# Strand pairing and helix packing in a minibinder against an AsnC family regulator

An exposed β-strand poses a double problem for a binder: its backbone needs hydrogen-bond partners in register, while the side chains around it need a complementary surface. On this target, an AsnC family transcriptional regulator from Actinomycetes, the strand lay beside helices that mixed leucine and phenylalanine with aspartate and arginine. Nonpolar surface therefore had to be covered without stranding nearby charges. All structures and binding outcomes described here were computed, and none was tested experimentally.

Target sequence: MLDDLDYRLIALLRSNSRTPVAVLARELGINRSTVTSRIDRLVDTGVIEGFTIRVSSDLEQDSVQGVMLVATDTRRNHDIVHEIRGYPEIEQFHSTTGTWDLVIQLRCRNLSDFDLVLERIRALPGVNSTQTSLLFSSLRTA

Starting binder sequence: GPADRRDVTLTVSGPDPRDAERELRSTARVAGARPDASDEEIAERLVLVIGPDSDGHFLELARFVLANLEAFLRQLAAELAQ

Co-folded model of the target and the binder:
Amino acid sequence: MLDDLDYRLIALLRSNSRTPVAVLARELGINRSTVTSRIDRLVDTGVIEGFTIRVSSDLEQDSVQGVMLVATDTRRNHDIVHEIRGYPEIEQFHSTTGTWDLVIQLRCRNLSDFDLVLERIRALPGVNSTQTSLLFSSLRTA
Amino acid sequence: GPADRRDVTLTVSGPDPRDAERELRSTARVAGARPDASDEEIAERLVLVIGPDSDGHFLELARFVLANLEAFLRQLAAELAQ
């Protein structure tokens, strides 16, 4: 159960996750060890799922980008989604309706790795067909 | 303006290096380009679509298009112009 301090701590971390523990403690009116233990608990319980960075698109060199459409067996869709959620090559994916069931945004270091992830997804039980769009602009900058 | 922009689609095909009796096929597509777009503008909008019929041959088709990119860009530019 989250209390008021937990919500305030999360708000401060959303603003700047590099805020020093001493500053967090002063802002919240609690000692530093309490800040640390609350952050640890929020992470351990999954309330904080992780920390990430946002980088300039100019720093995303040497990458191949594409979009993969996947038609799945309805019975297997949950298992497929569960499996691909862990793939580092997938930037996002979405469920859709109609002919295709999943739209997958991919980013890989090179064409060979891109091909391998396509093959891996196609091999999953319940993947009936795929269609992949490769963005050539990403290849020209690589 | 937006009324001047066109879509162009070309079939990309080449021999299957693993089976001489088979031809690999895909679609090169440029969406929303001006009729007088430069090769650079066309390349920025170029998408290679690899559908179910060529699904296992993504790498070969992508490499084929890259090796012949200038020729494909010229053909796309001609199709955009008329």

In the 82-residue starting binder, Leu46, Leu48 and Ile50, in and beside strand 3, formed backbone hydrogen bonds with target Phe136, Leu134 and Thr132, respectively. Binder helix 2 lay across the adjoining surface. Each mutant was made from the current lead, meaning the best design up to that point, and compared with it. Residues below belong to the binder unless assigned to the target.

## Strand 3 and its flanks

The first mutant combined L48Y and L59Y. Besides pairing with the target strand, Leu48 rested against target Phe136, while Leu59 in helix 2 touched target Leu111 and Asp115. The prediction was that these changes would probably compromise binding. No reliable bound arrangement emerged, possibly because the tyrosines were too bulky or polar for the spaces the leucines had filled.

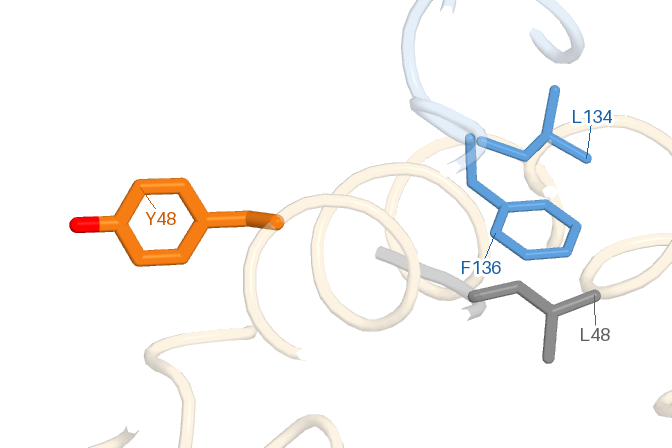
L48Y overlaid on the earlier pose near target Leu134 and Phe136, with the old side chain gray, the new one orange and target residues blue. Dashes in these pictures mark polar contacts in a single prediction; only those that persist from model to model count as bonds in the text.

V49A and P52E altered Val49 of strand 3, which lay against target Gln131, and Pro52 of the following loop, which grazed target Ser129 and Thr130. The modelled grip was looser than before, and the binder could not be placed with confidence. Alanine offers less surface than valine and favors strands less, which may have contributed.

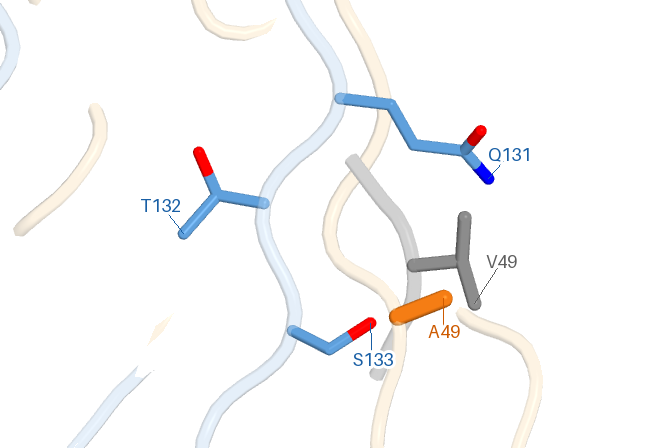
V49A beside target Gln131, Thr132 and Ser133.

I50Q and P52N replaced the isoleucine paired with target Thr132 and the same lightly engaged proline. With both applied, binding was predicted to go down. The geometry of the complex was uncertain. Glutamine can make the same backbone bonds, but losing a β-branched residue and a rigid proline could have loosened this segment.

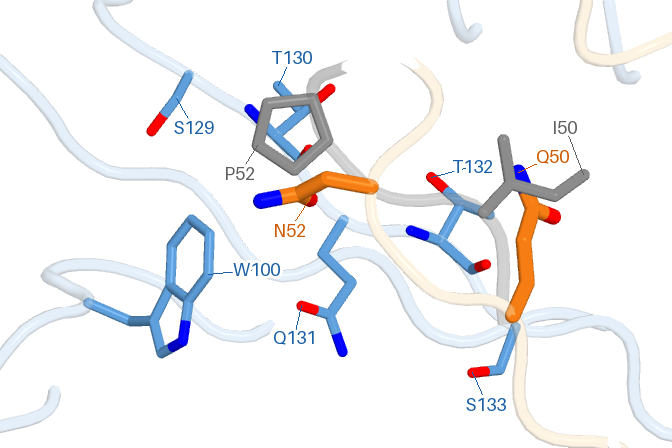
I50Q and P52N with target Trp100 and Ser129 through Ser133.

E44R and V49E reversed the charge of Glu44 in helix 1, which brushed target Ser137, and substituted an acid for the valine against target Gln131. The computed verdict was an impaired binder. No dependable pose was found; one plausible cause was that glutamate supports a strand less well than valine.

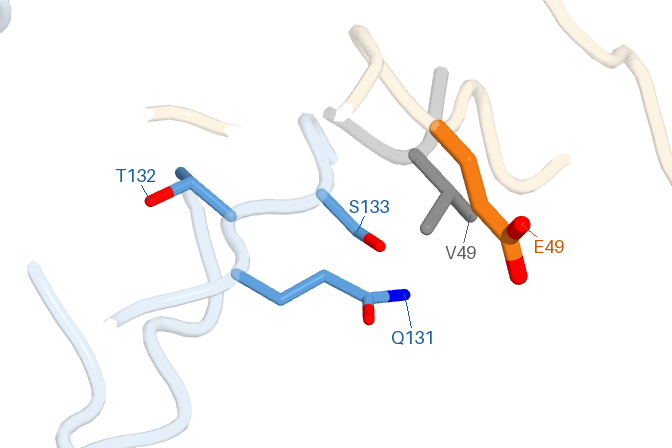
V49E beside target Gln131, Thr132 and Ser133.

I50Y and G56Q enlarged both the strand partner of target Thr132 and a loop glycine in marginal contact with target Arg122. If these changes were made, binding would be expected to suffer. The binding mode was unresolved, so crowding by tyrosine and loss of glycine's backbone freedom remained only possibilities.

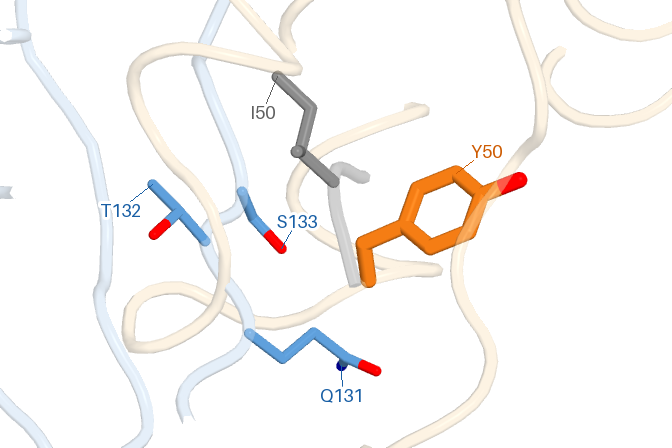
I50Y overlaid on the earlier pose near target Gln131, Thr132 and Ser133.

A43P and E44Q fell in helix 1, where Ala43 met target Arg140 and Glu44 just reached target Ser137. The predicted hold on the target was weaker than the lead's, with no well-defined pose. Proline lacks an amide hydrogen and restricts the backbone, so it may have distorted the helix leading toward strand 3.

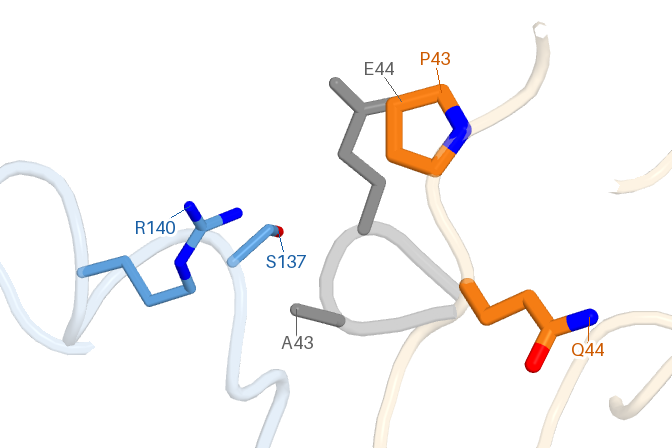
A43P and E44Q overlaid on the earlier pose near target Ser137 and Arg140.

## The scaffold behind the interface

G14I in strand 1 and A78E in helix 2 changed residues that had no persistent contact with the target. With this pair applied, predicted binding went up sharply, and the mutant became the current lead. Neither new side chain engaged the target steadily, so direct contacts did not explain the gain. An effect on the binder's own fold was conceivable, but could not be assigned to either change. Both were carried forward.

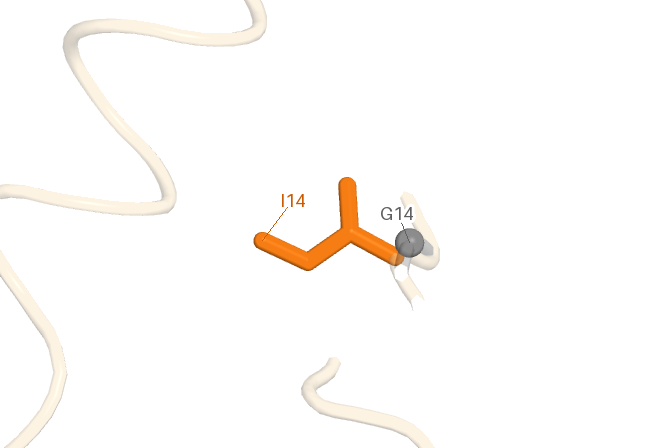
G14I, with no target residue near enough to be drawn.

## Helix 2 and the adjoining strand

V47K and P52H replaced Val47 of strand 3, which in the new lead lay against target Ser133 and Leu135, and Pro52, now against target Gln131. The computed verdict was a severely impaired binder. It had no trustworthy pose. A flexible, charged lysine may have been a poor substitute for valine beside the target leucine.

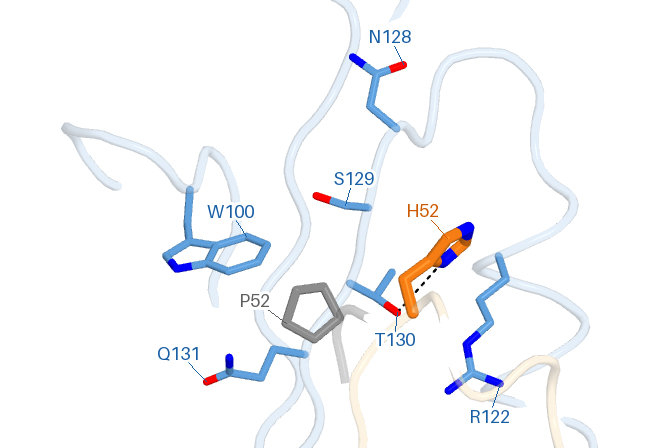
P52H among target Trp100, Arg122 and Asn128 through Gln131.

P52H was next paired with F58L. While Pro52 touched target Gln131, Phe58 of helix 2 sat among target Leu111, Phe114, Asp115, Leu118 and Leu134. The model indicated that binding would probably be greatly compromised. His52 met target Ser129 and formed a backbone hydrogen bond with target Thr130, but Leu58 fell short of target Leu134, and Arg63 lost its hydrogen bond to target Ser112. The new loop contacts apparently could not offset these losses, which included a less completely filled pocket.

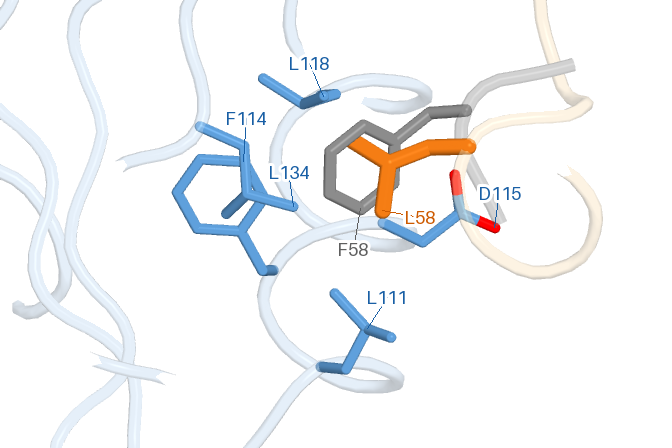
F58L among target Leu111, Phe114, Asp115, Leu118 and Leu134.

R63H and V65T, both in helix 2, changed the arginine bonded to target Ser112 and a valine resting on target Phe136. The modelled grip was far looser than before, and no clear placement emerged. Histidine may have been too short to reach the serine, while threonine would have brought a hydroxyl into a nonpolar contact.

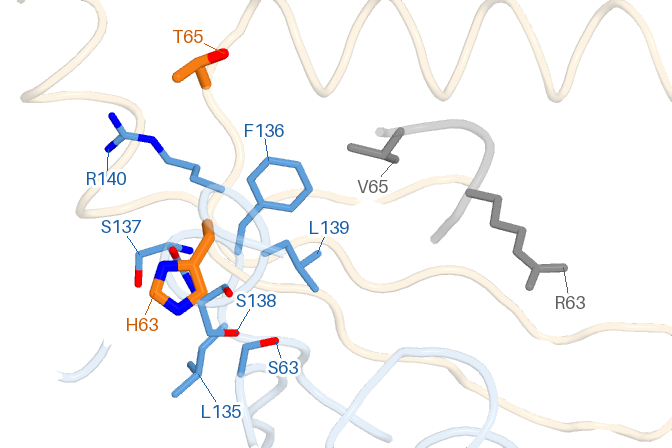
R63H and V65T overlaid on the earlier pose, with target Ser63 and Leu135 through Arg140.

F58I and A62I replaced the pocket phenylalanine and, one helical turn away, the small alanine against target Leu111. With both applied, binding was predicted to drop steeply. New contacts could not be assigned reliably. Isoleucine lacks the reach of an aromatic ring, is much bulkier than alanine and branches close to the backbone, so either substitution could have unseated the helix.

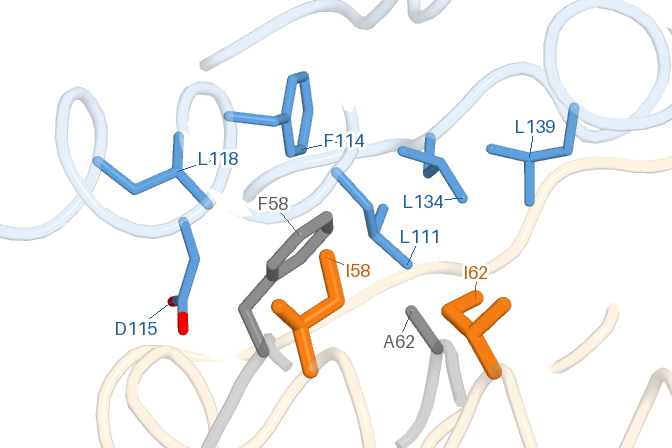
F58I and A62I with target Leu111, Phe114, Asp115, Leu118, Leu134 and Leu139.

A43G and V49I removed the methyl group touching target Arg140 and lengthened the side chain on target Gln131. The computed verdict was an equivalent binder, and the lead was retained. Gly43 only grazed target Phe136 and Ser137, whereas Ile49 kept the glutamine contact. This suggested that the arginine contact was dispensable and that position 49 accepted another nonpolar, β-branched residue, although opposing effects could have cancelled.

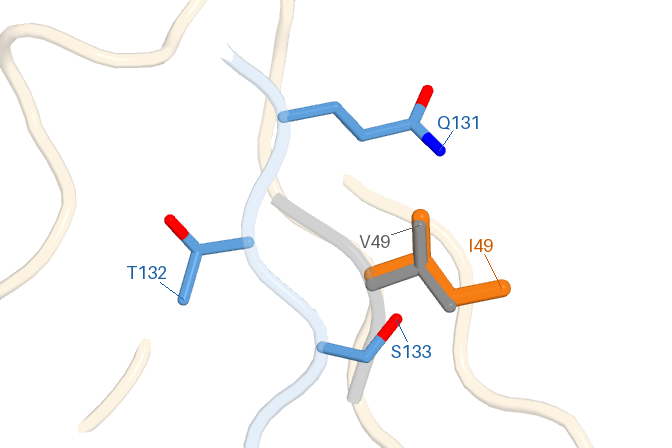
V49I beside target Gln131, Thr132 and Ser133.

P52S and F58R exchanged the proline on target Gln131 for serine and the pocket phenylalanine for arginine. If these changes were made, binding would be expected to deteriorate greatly. No convincing complex was obtained, consistent with the cost of burying a charge among the target's leucines, even with target Asp115 nearby.

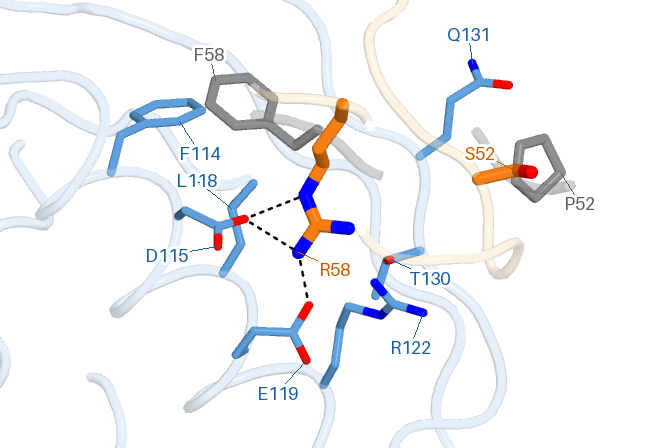
F58R and P52S with target Phe114, Asp115, Leu118, Glu119, Arg122, Thr130 and Gln131.

V47T and L66A altered the valine on target Ser133 and Leu135 and a helix 2 leucine on target Phe136 and Leu139. The predicted grip was looser than the lead's. Thr47 retained only target Leu135, and Ala66 scarcely reached target Leu139. Reduced nonpolar coverage was the likely reason, though the share of each change was unknown.

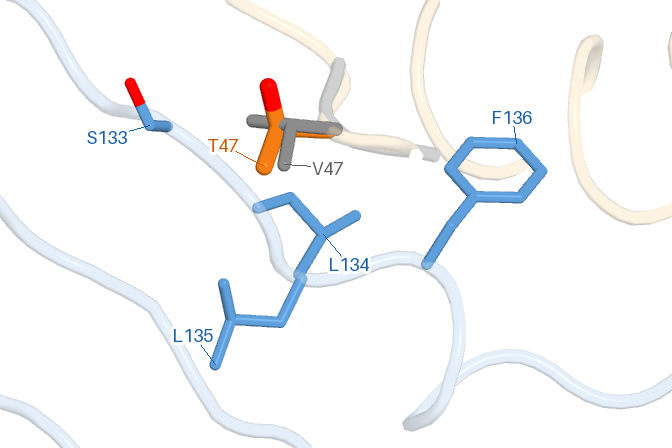
V47T beside target Ser133, Leu134, Leu135 and Phe136.

D55N and F58Y neutralized loop residue Asp55, which engaged target Arg122 and hydrogen-bonded to target Thr130, and added a hydroxyl to the ring in the pocket. With these applied, predicted binding fell sharply. The pose was indeterminate. The hydroxyl may have lacked room or a partner, and asparagine would have given up the charge attraction to the target arginine.

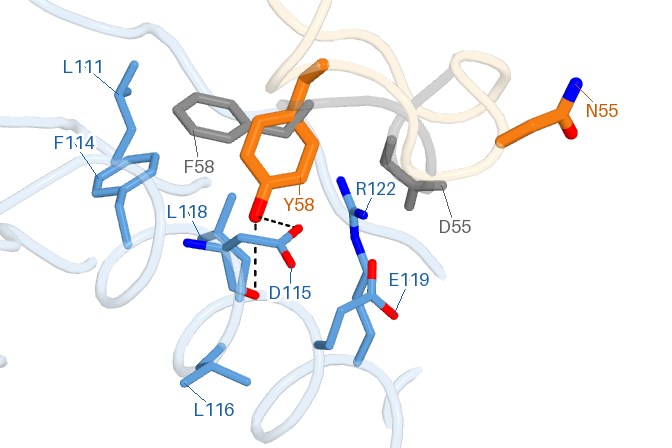
F58Y and D55N with target Leu111, Phe114, Asp115, Leu116, Leu118, Glu119 and Arg122.

## The interface rim and the central pocket

S13T in strand 1 and A28L in strand 2 enlarged two residues without steady target contacts. The computed verdict was an improved binder, which became the current lead, and both changes were carried forward. Thr13 still made no lasting contact, but Leu28 reached target Phe136. Leu48 also gained packing against target Leu134, and Phe58 against target Thr132. Broader coverage and closer seating may have helped, although neither change was tested alone.

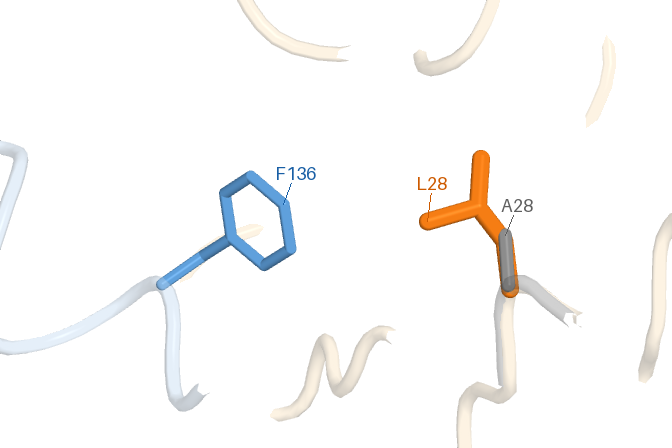
A28L beside target Phe136.

D55A was then combined with F58R. In this lead, Asp55 contacted target Arg122 and bonded to both the backbone and side chain of target Thr130, while Phe58 occupied the pocket between the target's helix and strand. The model indicated that binding would probably be badly compromised, and it gave no secure pose. Alanine could not supply the aspartate's side-chain bonds, and arginine was presumably again ill suited to the largely nonpolar pocket.

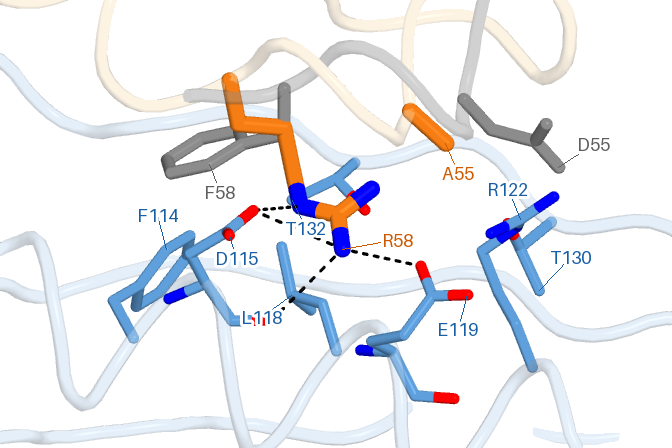
F58R and D55A with target Phe114, Asp115, Leu118, Glu119, Arg122, Thr130 and Thr132.

D39E and E44S lay in helix 1, where Asp39 had no regular target partner and Glu44 skimmed target Ser137. The modelled grip was about as tight as before, so the lead stood. Glu39 and Ser44 behaved like their predecessors, as might be expected of peripheral positions. Leu28 lost its contact with target Phe136 at no evident cost, which cautioned against crediting the earlier gain to that contact alone.

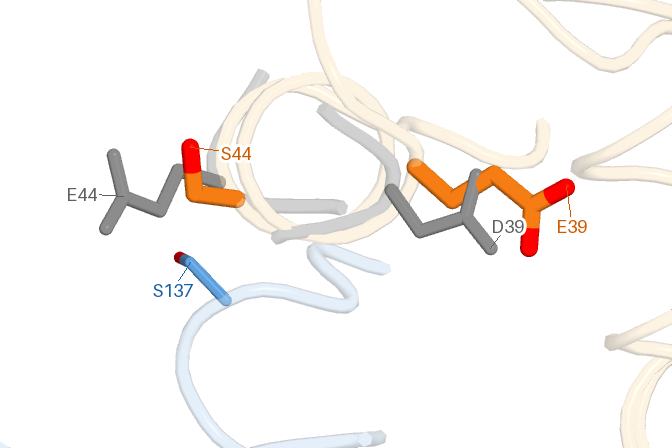
E44S and D39E with target Ser137.

F58E and L66M replaced the pocket ring and the leucine that now spanned target Leu111, Phe136 and Leu139. With both applied, binding was predicted to go down by a large margin. Glu58 formed a salt bridge with target Arg122, but sat near the like charge of target Asp115 and kept only target Leu118 of its former packing partners. Met66 retained only target Phe136. Leu28 also lost that phenylalanine, and Asp55 lost its backbone hydrogen bond to target Arg122. The salt bridge seemingly could not repay the repulsion and lost packing.

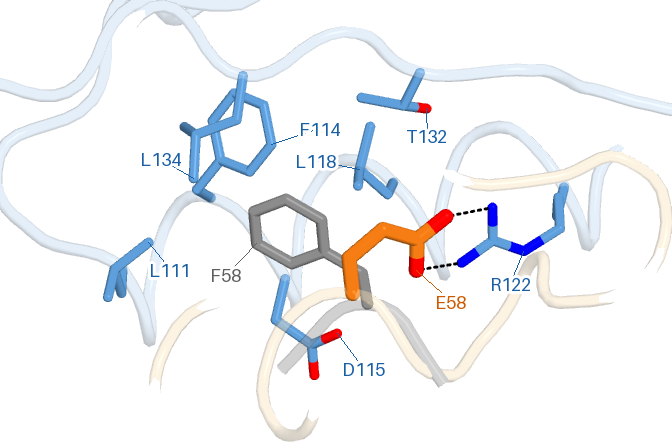
F58E among target Leu111, Phe114, Asp115, Leu118, Arg122, Thr132 and Leu134.

## The interface as a whole

The best design carried S13T, G14I, A28L and A78E. It was predicted to bind far better than the starting binder, and its interface was modelled with confidence.

Final binder sequence: GPADRRDVTLTVTIPDPRDAERELRSTLRVAGARPDASDEEIAERLVLVIGPDSDGHFLELARFVLANLEAFLRQLAEELAQ

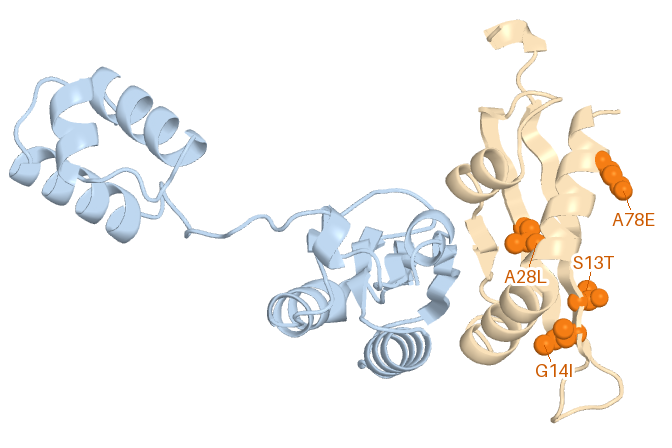
The final complex, with the target pale blue, the binder pale orange and side chains that differ from the start shown as orange spheres.

The predictions favored a binder that paired the backbone of positions 46, 48 and 50 with target Phe136, Leu134 and Thr132. Along this stretch they favored leucine at 48 and nonpolar, β-branched residues at 47, 49 and 50, with either valine or isoleucine at 49. In the following loop, the preferred design kept Pro52, finally resting on target Trp100, and Asp55 as a polar partner for target Arg122 and Thr130.

On helix 2, the clearest preference was for phenylalanine at 58, in the pocket lined by target Leu111, Phe114, Leu118 and Leu134. Every mutant with an aliphatic, charged or hydroxyl-bearing replacement was predicted to bind far worse. Around it, Leu59 and a small Ala62 covered target Leu111, Arg63 bonded to target Ser112, and nonpolar Leu28, Leu46, Leu48, Val65, Leu66 and Leu69 surrounded target Phe136.

Because changes always came in pairs, these position-specific preferences remained inferences. Taken together, the predictions argued against charged or polar substitutions in strand 3, proline at 43, and smaller or more polar side chains on the nonpolar face of helix 2. They favored keeping that core intact and varying the scaffold around it, where both gains arose.